# Reading a nanobody interface, round by round

A phenylalanine on a short helix stands out at this site, beside a sheet bearing aliphatic side chains. The target is a cyclic nucleotide-binding domain-containing protein from Gammaproteobacteria, and the binder is a nanobody. None of these binders has been made or tested, so all structures and binding effects are predictions.

Target sequence: NIIKTKKPIQKVQTLFKAGHELKSLYAILSGTIKSYTITEQGDEQITGFHLAGDLVGFDAIGTGLHPSFAQALETSMVCEIPFETLDDLSGKMPNMRKQ

Starting nanobody: QVQLVESGGGSVQAGGSLRLSCAASGYTGKLLATAWFRQAPGKGDERVAVINSGTGYTNYADSVKGRFTISQDNAKNTVYLQMNSLKPEDTALYYCASLYFVGSGWAELNWGQGTQVTVSS

Here is the predicted structure of the unmutated complex.
Amino acid sequence: NIIKTKKPIQKVQTLFKAGHELKSLYAILSGTIKSYTITEQGDEQITGFHLAGDLVGFDAIGTGLHPSFAQALETSMVCEIPFETLDDLSGKMPNMRKQ
Amino acid sequence: QVQLVESGGGSVQAGGSLRLSCAASGYTGKLLATAWFRQAPGKGDERVAVINSGTGYTNYADSVKGRFTISQDNAKNTVYLQMNSLKPEDTALYYCASLYFVGSGWAELNWGQGTQVTVSS
Repeated sequence: NIIKTKKPIQKVQTLFKAGHELKSLYAILSGTIKSYTITEQGDEQITGFHLAGDLVGFDAIGTGLHPSFAQALETSMVCEIPFETLDDLSGKMPNMRKQ
Repeated sequence: QVQLVESGGGSVQAGGSLRLSCAASGYTGKLLATAWFRQAPGKGDERVAVINSGTGYTNYADSVKGRFTISQDNAKNTVYLQMNSLKPEDTALYYCASLYFVGSGWAELNWGQGTQVTVSS
């Protein structure tokens, strides 16, 4: 199954914010995404820089909530992958997987 | 197109161990993530383990936490599920699904056919 949902993200726009519900994962097609948390003192703590070919948002799978922010550092393009597509336990593939 | 083939299933007594492999072949873009699922008789599918191929982040279902370990060998295009301290309740068809980045704004989700694991007392 091919997922064809492309989304442009402008500089300083966020893909997701800390504490918000996991809805999608994002595969980066171009550009640069910074991930970070904010400390109790209000300081940004960078947790990663993500480039083309990286998948972001995955760290929310265990809790269902994003632990970090993800923000574009430049105009970027991402492939949005709805999490229900990855979490579908009913199987959307042909019956051969389920017999 | 990517083809996923599971192996390593079989019969084992309770308390035993097995290591499952999910090997990819054919055209493979960049691997983004892999999940292992299982389907026990009369039950729906359960996602037992996931791994982010870039970061190494993993997550496990509560039912297998502490007993199963997902890992990857990118040089071999293979993802593993190490299953220790197996219980009869772990009896199921185990199958993998992998998400690949195929370029030009597309991701591809592929499923394997599965490998049977049977745990007896």

Numbering is sequential along each chain and follows no antibody scheme. Each round makes substitutions in the nanobody's working design, the best so far, and is compared with it.

## Round 1

Q: Lys30 (CDR1) salt-bridges target Asp54, Leu32 touches target Leu55, and Tyr57 (CDR2) meets target Phe58 and Asp59. What do K30Y, L32G and Y57N do?

A: Predicted binding is greatly reduced, with no reliable pose. Losing a charge pair and two packing side chains together may be too much.

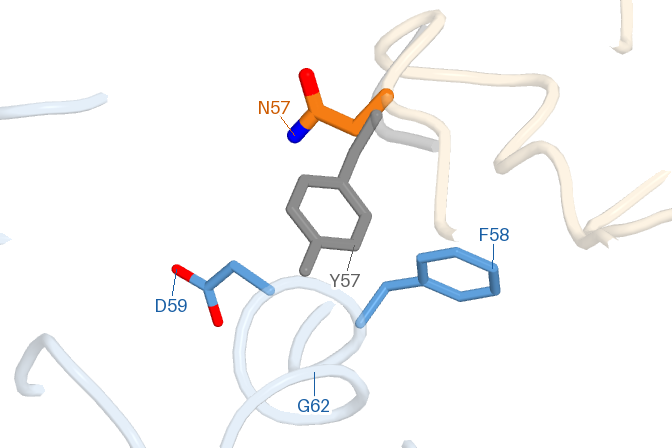
Y57N, overlaid on the earlier pose, near target Phe58 and Asp59, with the old side chain gray, the new orange and the target blue. These views use one predicted model apiece and draw its polar contacts as dashes; some don't hold up in repeat predictions, and the text doesn't count them.

## Round 2

Q: Lys30 pairs with target Asp54. In CDR3, Gly105 skims the target while Ala107 contacts its Ile3 and Ile81. How do K30S, G105M and A107Y fare?

A: The variant is far inferior by the score and cannot be placed confidently. Methionine and tyrosine may crowd a close-fitting loop.

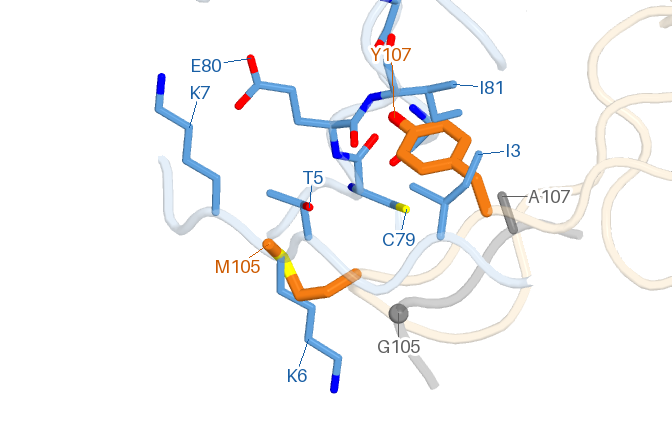
A107Y and G105M, overlaid on the earlier pose, near target Ile3, Lys6 and Ile81.

## Round 3

Q: Asn52 (CDR2) lies against target Phe58, and Trp106 (CDR3) covers target Ile2, Lys4 and Lys6. What follows from N52I and W106I?

A: Predicted binding is sharply reduced, and the pose is uncertain. Isoleucine probably cannot replace either a polar amide or a broad ring here.

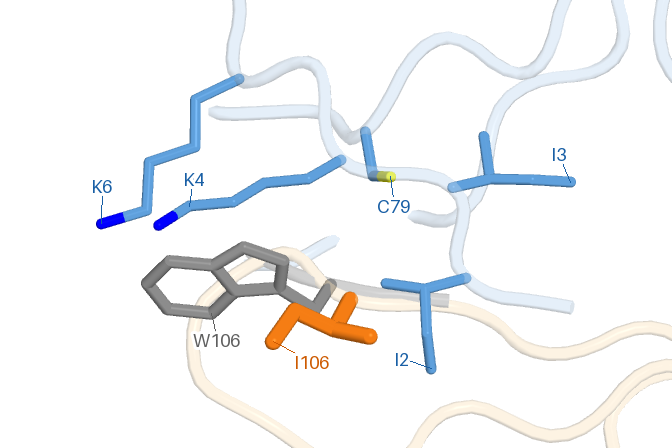
W106I beside target Ile2, Lys4 and Lys6.

## Round 4

Q: Asn52 and Tyr57 both touch target Phe58. What happens with N52Q and Y57S?

A: The design is far inferior by the score, without a dependable pose. Glutamine keeps the amide but may hold it too far out, though serine's share is unknown.

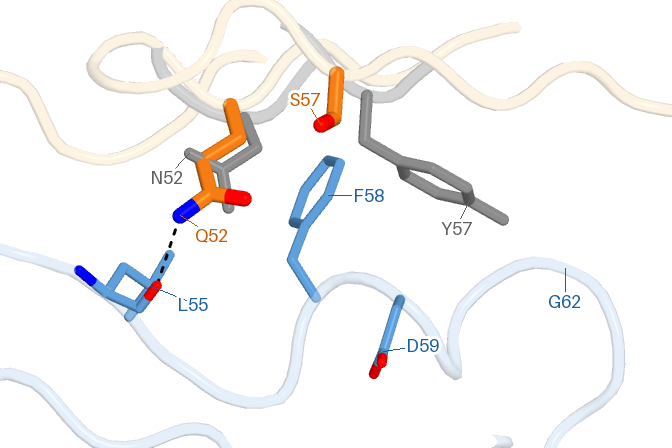
N52Q and Y57S near target Leu55 and Phe58.

## Round 5

Q: Lys30 bonds to target Gly53 and Asp54, while Val50 (CDR2) rests on target Phe58 and Ile61. What about K30P and V50P?

A: Predicted binding is improved, and both enter the working design. Pro50 keeps valine's partners, while Pro30 makes no steady contact. Tyr57 gains a hydrogen bond to the backbone of target Asp59, and Leu32 and Leu99 add packing. These gains may outweigh the loss of several contacts, including the salt bridges from Lys30 and framework Asp45.

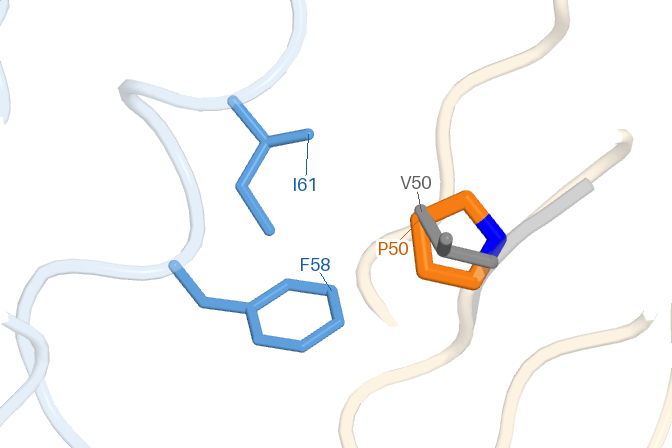
V50P beside target Phe58 and Ile61.

## Round 6

Q: Phe101 (CDR3) spans target Ala27, Ile28, Leu29 and Gly53, and Ala107 shares a backbone hydrogen bond with target Ile3. What do F101M and A107V bring?

A: The pair is superior by the score and is kept. Met101 touches only target Leu29 and Gly53. Val107 retains the bond and reaches target Cys79 and Ile81, plausibly filling a small hydrophobic space.

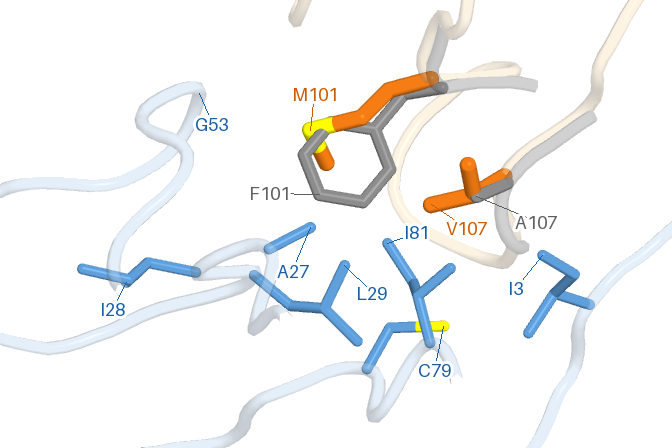
A107V and F101M near target Ile3, Leu29, Cys79 and Ile81.

## Round 7

Q: Pro30 now touches target Gly53, and Pro50 touches target Phe58. How do P30D and P50G compare?

A: Predicted binding is reduced. Asp30 finds no lasting partner and Gly50 only grazes target Phe58, so lost nonpolar contact is a likely cause.

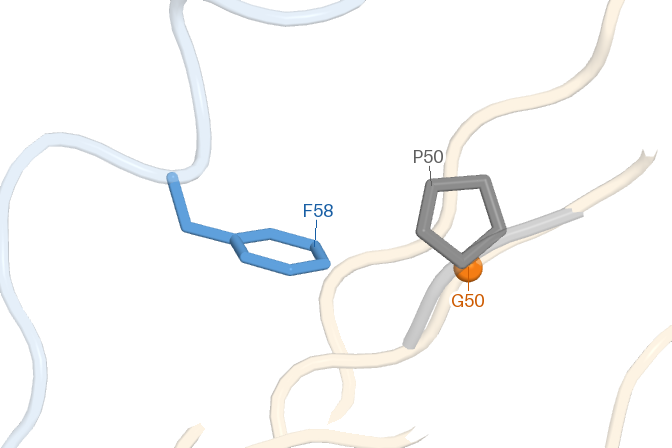
P50G beside target Phe58.

## Round 8

Q: Pro30 meets target Gly53, Tyr57 meets target Phe58 and Asp59, and Leu99 (CDR3) meets target Leu55. What comes of P30G, Y57K and L99Q?

A: By the score, this design is far inferior, and no trustworthy pose emerges. Glutamine's amide may suit leucine's oily surroundings poorly.

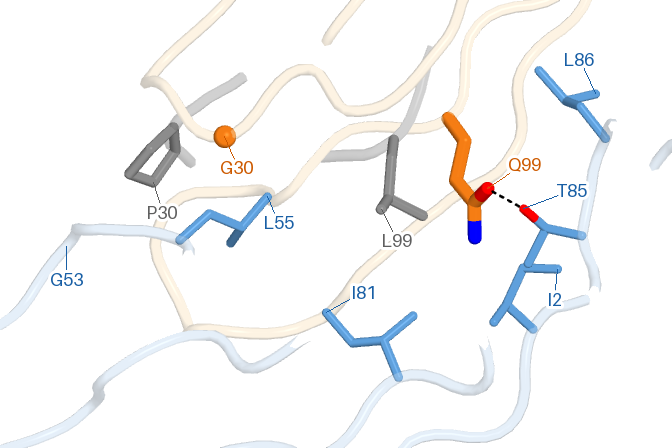
L99Q and P30G near target Gly53, Leu55 and Leu86.

## Round 9

Q: Pro30 touches target Gly53, Gly54 (CDR2) has no steady partner, and Tyr57 contacts target Phe58 and Asp59. What do P30W, G54S and Y57S do?

A: Predicted binding is improved, and all three carry forward. Trp30 spreads over target Leu29, Ala52 and Gly53, and its wider coverage may explain the gain. Ser54 brushes target Asp54 and Leu55. Ser57 loses target Asp59 but still meets Phe58; its acceptance here casts suspicion on N52Q in round 4.

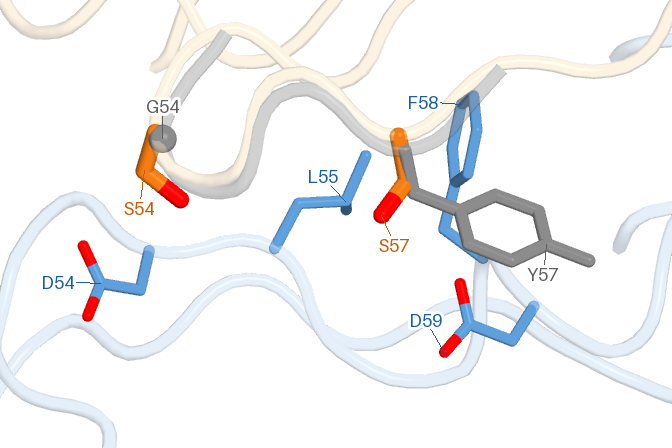
Y57S and G54S near target Asp54, Leu55, Phe58 and Asp59.

## Round 10

Q: Trp30 covers target Leu29, Ala52 and Gly53, and Val107 bonds to target Ile3 through its backbone. What about W30I and V107P?

A: The result is inferior by the score. Ile30 keeps only target Gly53. Pro107 still packs but has no backbone NH, and both its bond and that of Leu109 to target Asn1 disappear, suggesting disrupted strand pairing.

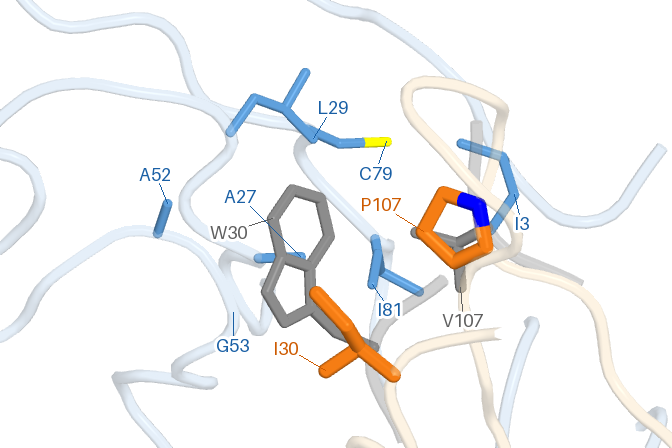
V107P and W30I near target Ile3, Gly53 and Ile81.

## Round 11

Q: Ile51 and Thr58 (CDR2) graze target Phe58, while Leu99 sits against target Leu86. How do I51Y, T58V and L99M perform?

A: Predicted binding is greatly reduced. Tyr51 and Val58 offer little or no contact, yet Met99 adds target Leu55 and Ile81. Leu32 loses target Leu55, but the contacts do not explain so large a drop.

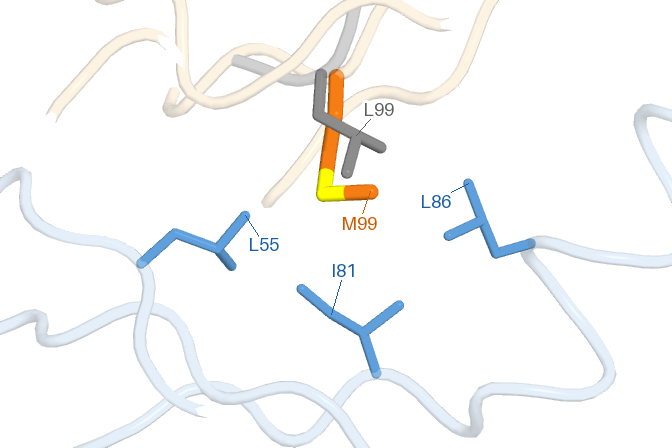
L99M among target Leu55, Ile81 and Leu86.

## Round 12

Q: Ala33 (CDR1) lightly touches target Leu55 and Phe58; Gly103 and Ser104 (CDR3) skim target Leu29 and Lys6, respectively. What follows from A33T, G103A and S104T?

A: The variant is far inferior by the score, with an unresolved pose. Such faint contacts offer little explanation, though threonine's branching might disturb the loops.

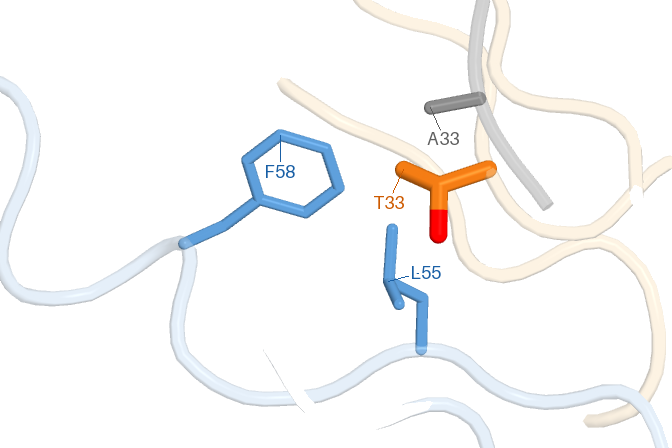
A33T near target Leu55 and Phe58.

## Round 13

Q: Leu32 lies on target Ala27 and Leu55, Ile51 grazes target Phe58, and Leu99 meets target Leu86. What do L32I, I51P and L99T do?

A: Predicted binding is heavily reduced, and no convincing pose remains. Side chains that branch next to the backbone may fit the leucine sites badly, and proline may distort the nanobody's strand.

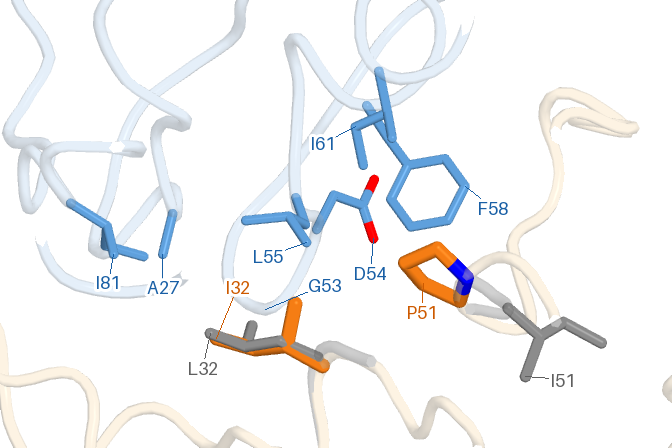
L32I and I51P, overlaid on the earlier pose, near target Ala27, Leu55 and Phe58.

## Round 14

Q: Leu99 contacts target Leu86, and Gly105 skims target Lys6, Leu29 and Cys79. What happens with L99I and G105P?

A: This pair is far inferior by the score. Ile99 keeps target Leu86 and Pro105 presses on target Lys6 and Leu29, so the contacts hardly account for it. Strain in CDR3 is one possibility.

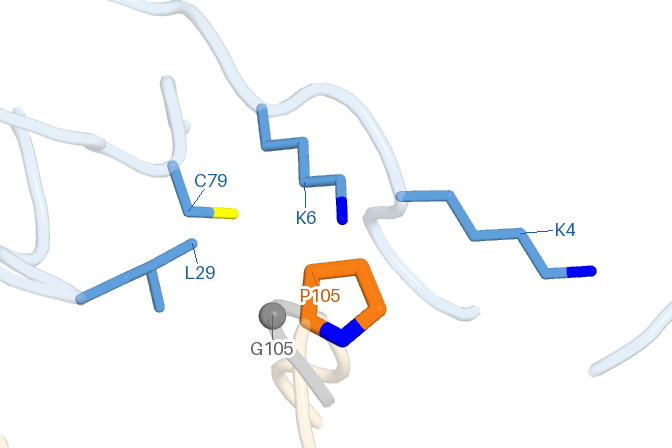
G105P near target Lys6, Leu29 and Cys79.

## Round 15

Q: Pro50 rests on target Phe58, Ser53 (CDR2) has no regular contact, and Gly103 grazes target Leu29. How do P50I, S53A and G103P fare?

A: Predicted binding is improved, and the working design takes all three. Their own partners stay the same, but framework Phe37 gains target Leu86 and Leu89, even as Asp45 nears the like-charged target Asp88. Better hydrophobic seating or a stiffer CDR3 could be responsible.

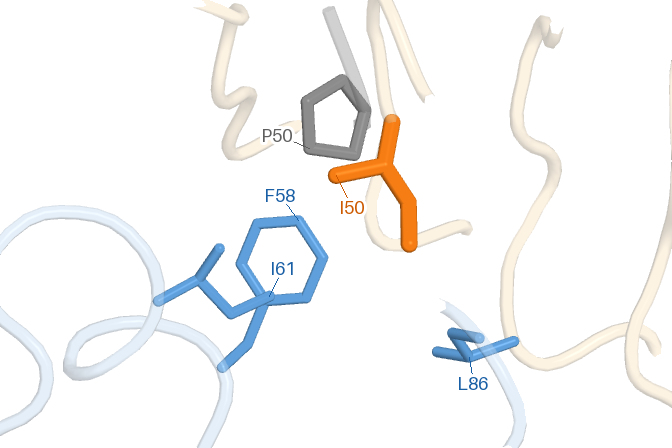
P50I near target Phe58, Ile61 and Leu86.

## Round 16

Q: Asn52 touches target Phe58 and now hydrogen-bonds to the backbone of target Leu55. Val107 nestles among target Ile3, Cys79 and Ile81. What about N52V and V107E?

A: Predicted binding is steeply reduced, leaving no credible pose. Valine's side chain cannot hydrogen-bond, and glutamate would probably bury a charge.

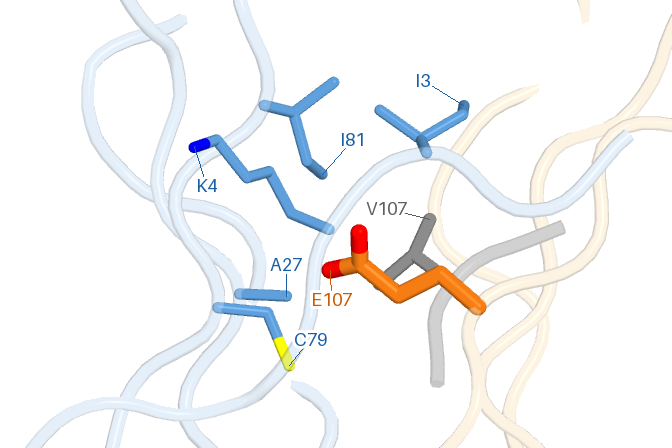
V107E, overlaid on the earlier pose, near target Ile3, Cys79 and Ile81.

## Round 17

Q: Ala33 grazes target Leu55, whose backbone bonds to Asn52. What comes of A33I and N52F?

A: The design is far inferior by the score. Ile33 meets target Leu55 and Phe52 meets target Phe58, but the hydrogen bond is gone and the nanobody shifts. Added bulk apparently cannot stand in for that bond.

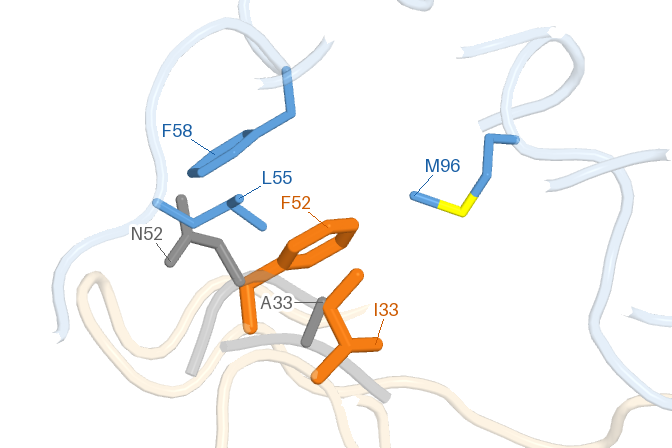
N52F and A33I near target Leu55 and Phe58.

## Round 18

Q: In CDR3, Val107 packs against target Ile3, Cys79 and Ile81, Glu108 skims target Asn1 and Ile2, and Leu109 touches target Leu89. What do V107S, E108R and L109F do?

A: Predicted binding is reduced. The backbone bonds at 107 and 109 survive, and Arg108 contributes little contact. Phe109 gains target Leu86 as Phe37 loses it. Ser107 gives up target Cys79 and Ile81, which may be the main cost.

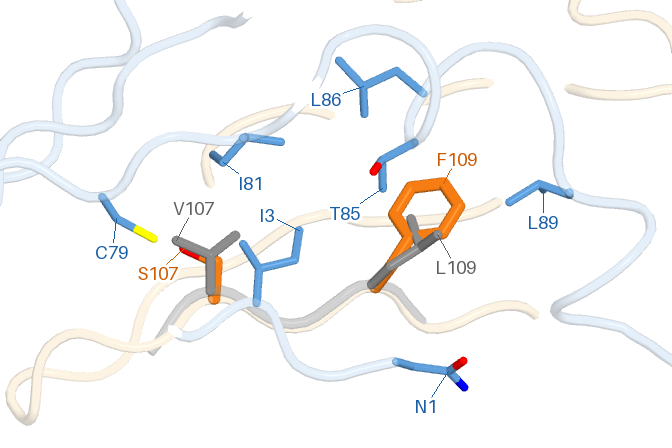
V107S and L109F near target Ile3, Ile81, Leu86 and Leu89.

## Round 19

Q: Leu32 contacts target Ala27 and Leu55, Ile51 grazes target Phe58, and Met101 lies along target Ala27, Ile28 and Leu29. How do L32Q, I51Y and M101V compare?

A: They are far inferior by the score, and the pose is doubtful. Glutamine brings polarity to a nonpolar patch, and valine may be too short to replace methionine.

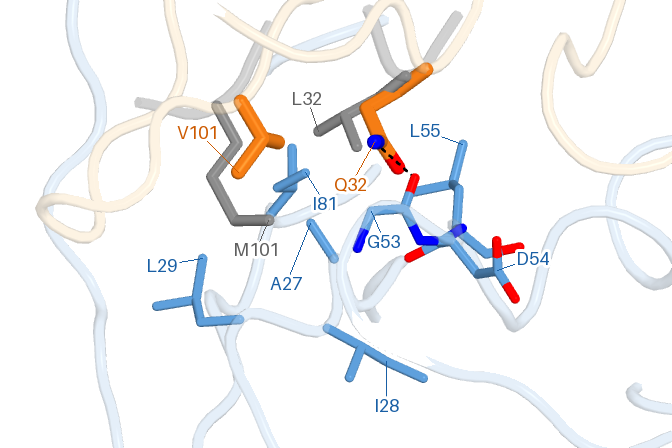
L32Q and M101V near target Ala27, Leu29 and Leu55.

## What the target wants

The best design comes from round 15 and carries K30W, V50I, S53A, G54S, Y57S, F101M, G103P and A107V. It is far superior to the start by the score, with a confidently predicted interface.

Final nanobody: QVQLVESGGGSVQAGGSLRLSCAASGYTGWLLATAWFRQAPGKGDERVAIINASTGSTNYADSVKGRFTISQDNAKNTVYLQMNSLKPEDTALYYCASLYMVPSGWVELNWGQGTQVTVSS

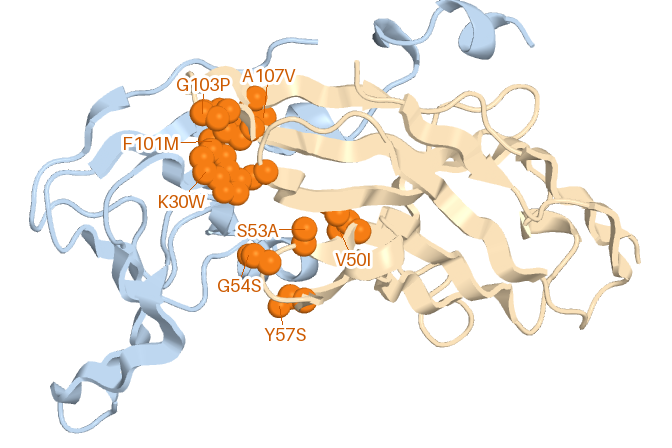
The final complex, with the target pale blue, the nanobody pale orange and side chains that differ from the start as orange spheres.

No substitution was tried alone, so each preference is an inference. The predictions favor closely fitted nonpolar side chains: Trp30 over target Ala52 and Gly53, Leu32 and Met101 around target Ala27, Ile50 on target Phe58, and Leu99 and Val107 beside target Ile81. Framework Phe37, Tyr95 and Trp111 extend this coverage across the target's Leu86 to Met96 stretch.

They also favor a few well-placed polar links: Asn52 to the backbone of target Leu55, the backbones of residues 107 and 109 to target Ile3 and Asn1, and framework Arg47 to target Asp87. The original Lys30 salt bridge appears dispensable.

The predictions argue against glycine at 50, against proline, polar or bulky residues at 107, and against replacing Leu32, Asn52 or Leu99, even with close chemical relatives.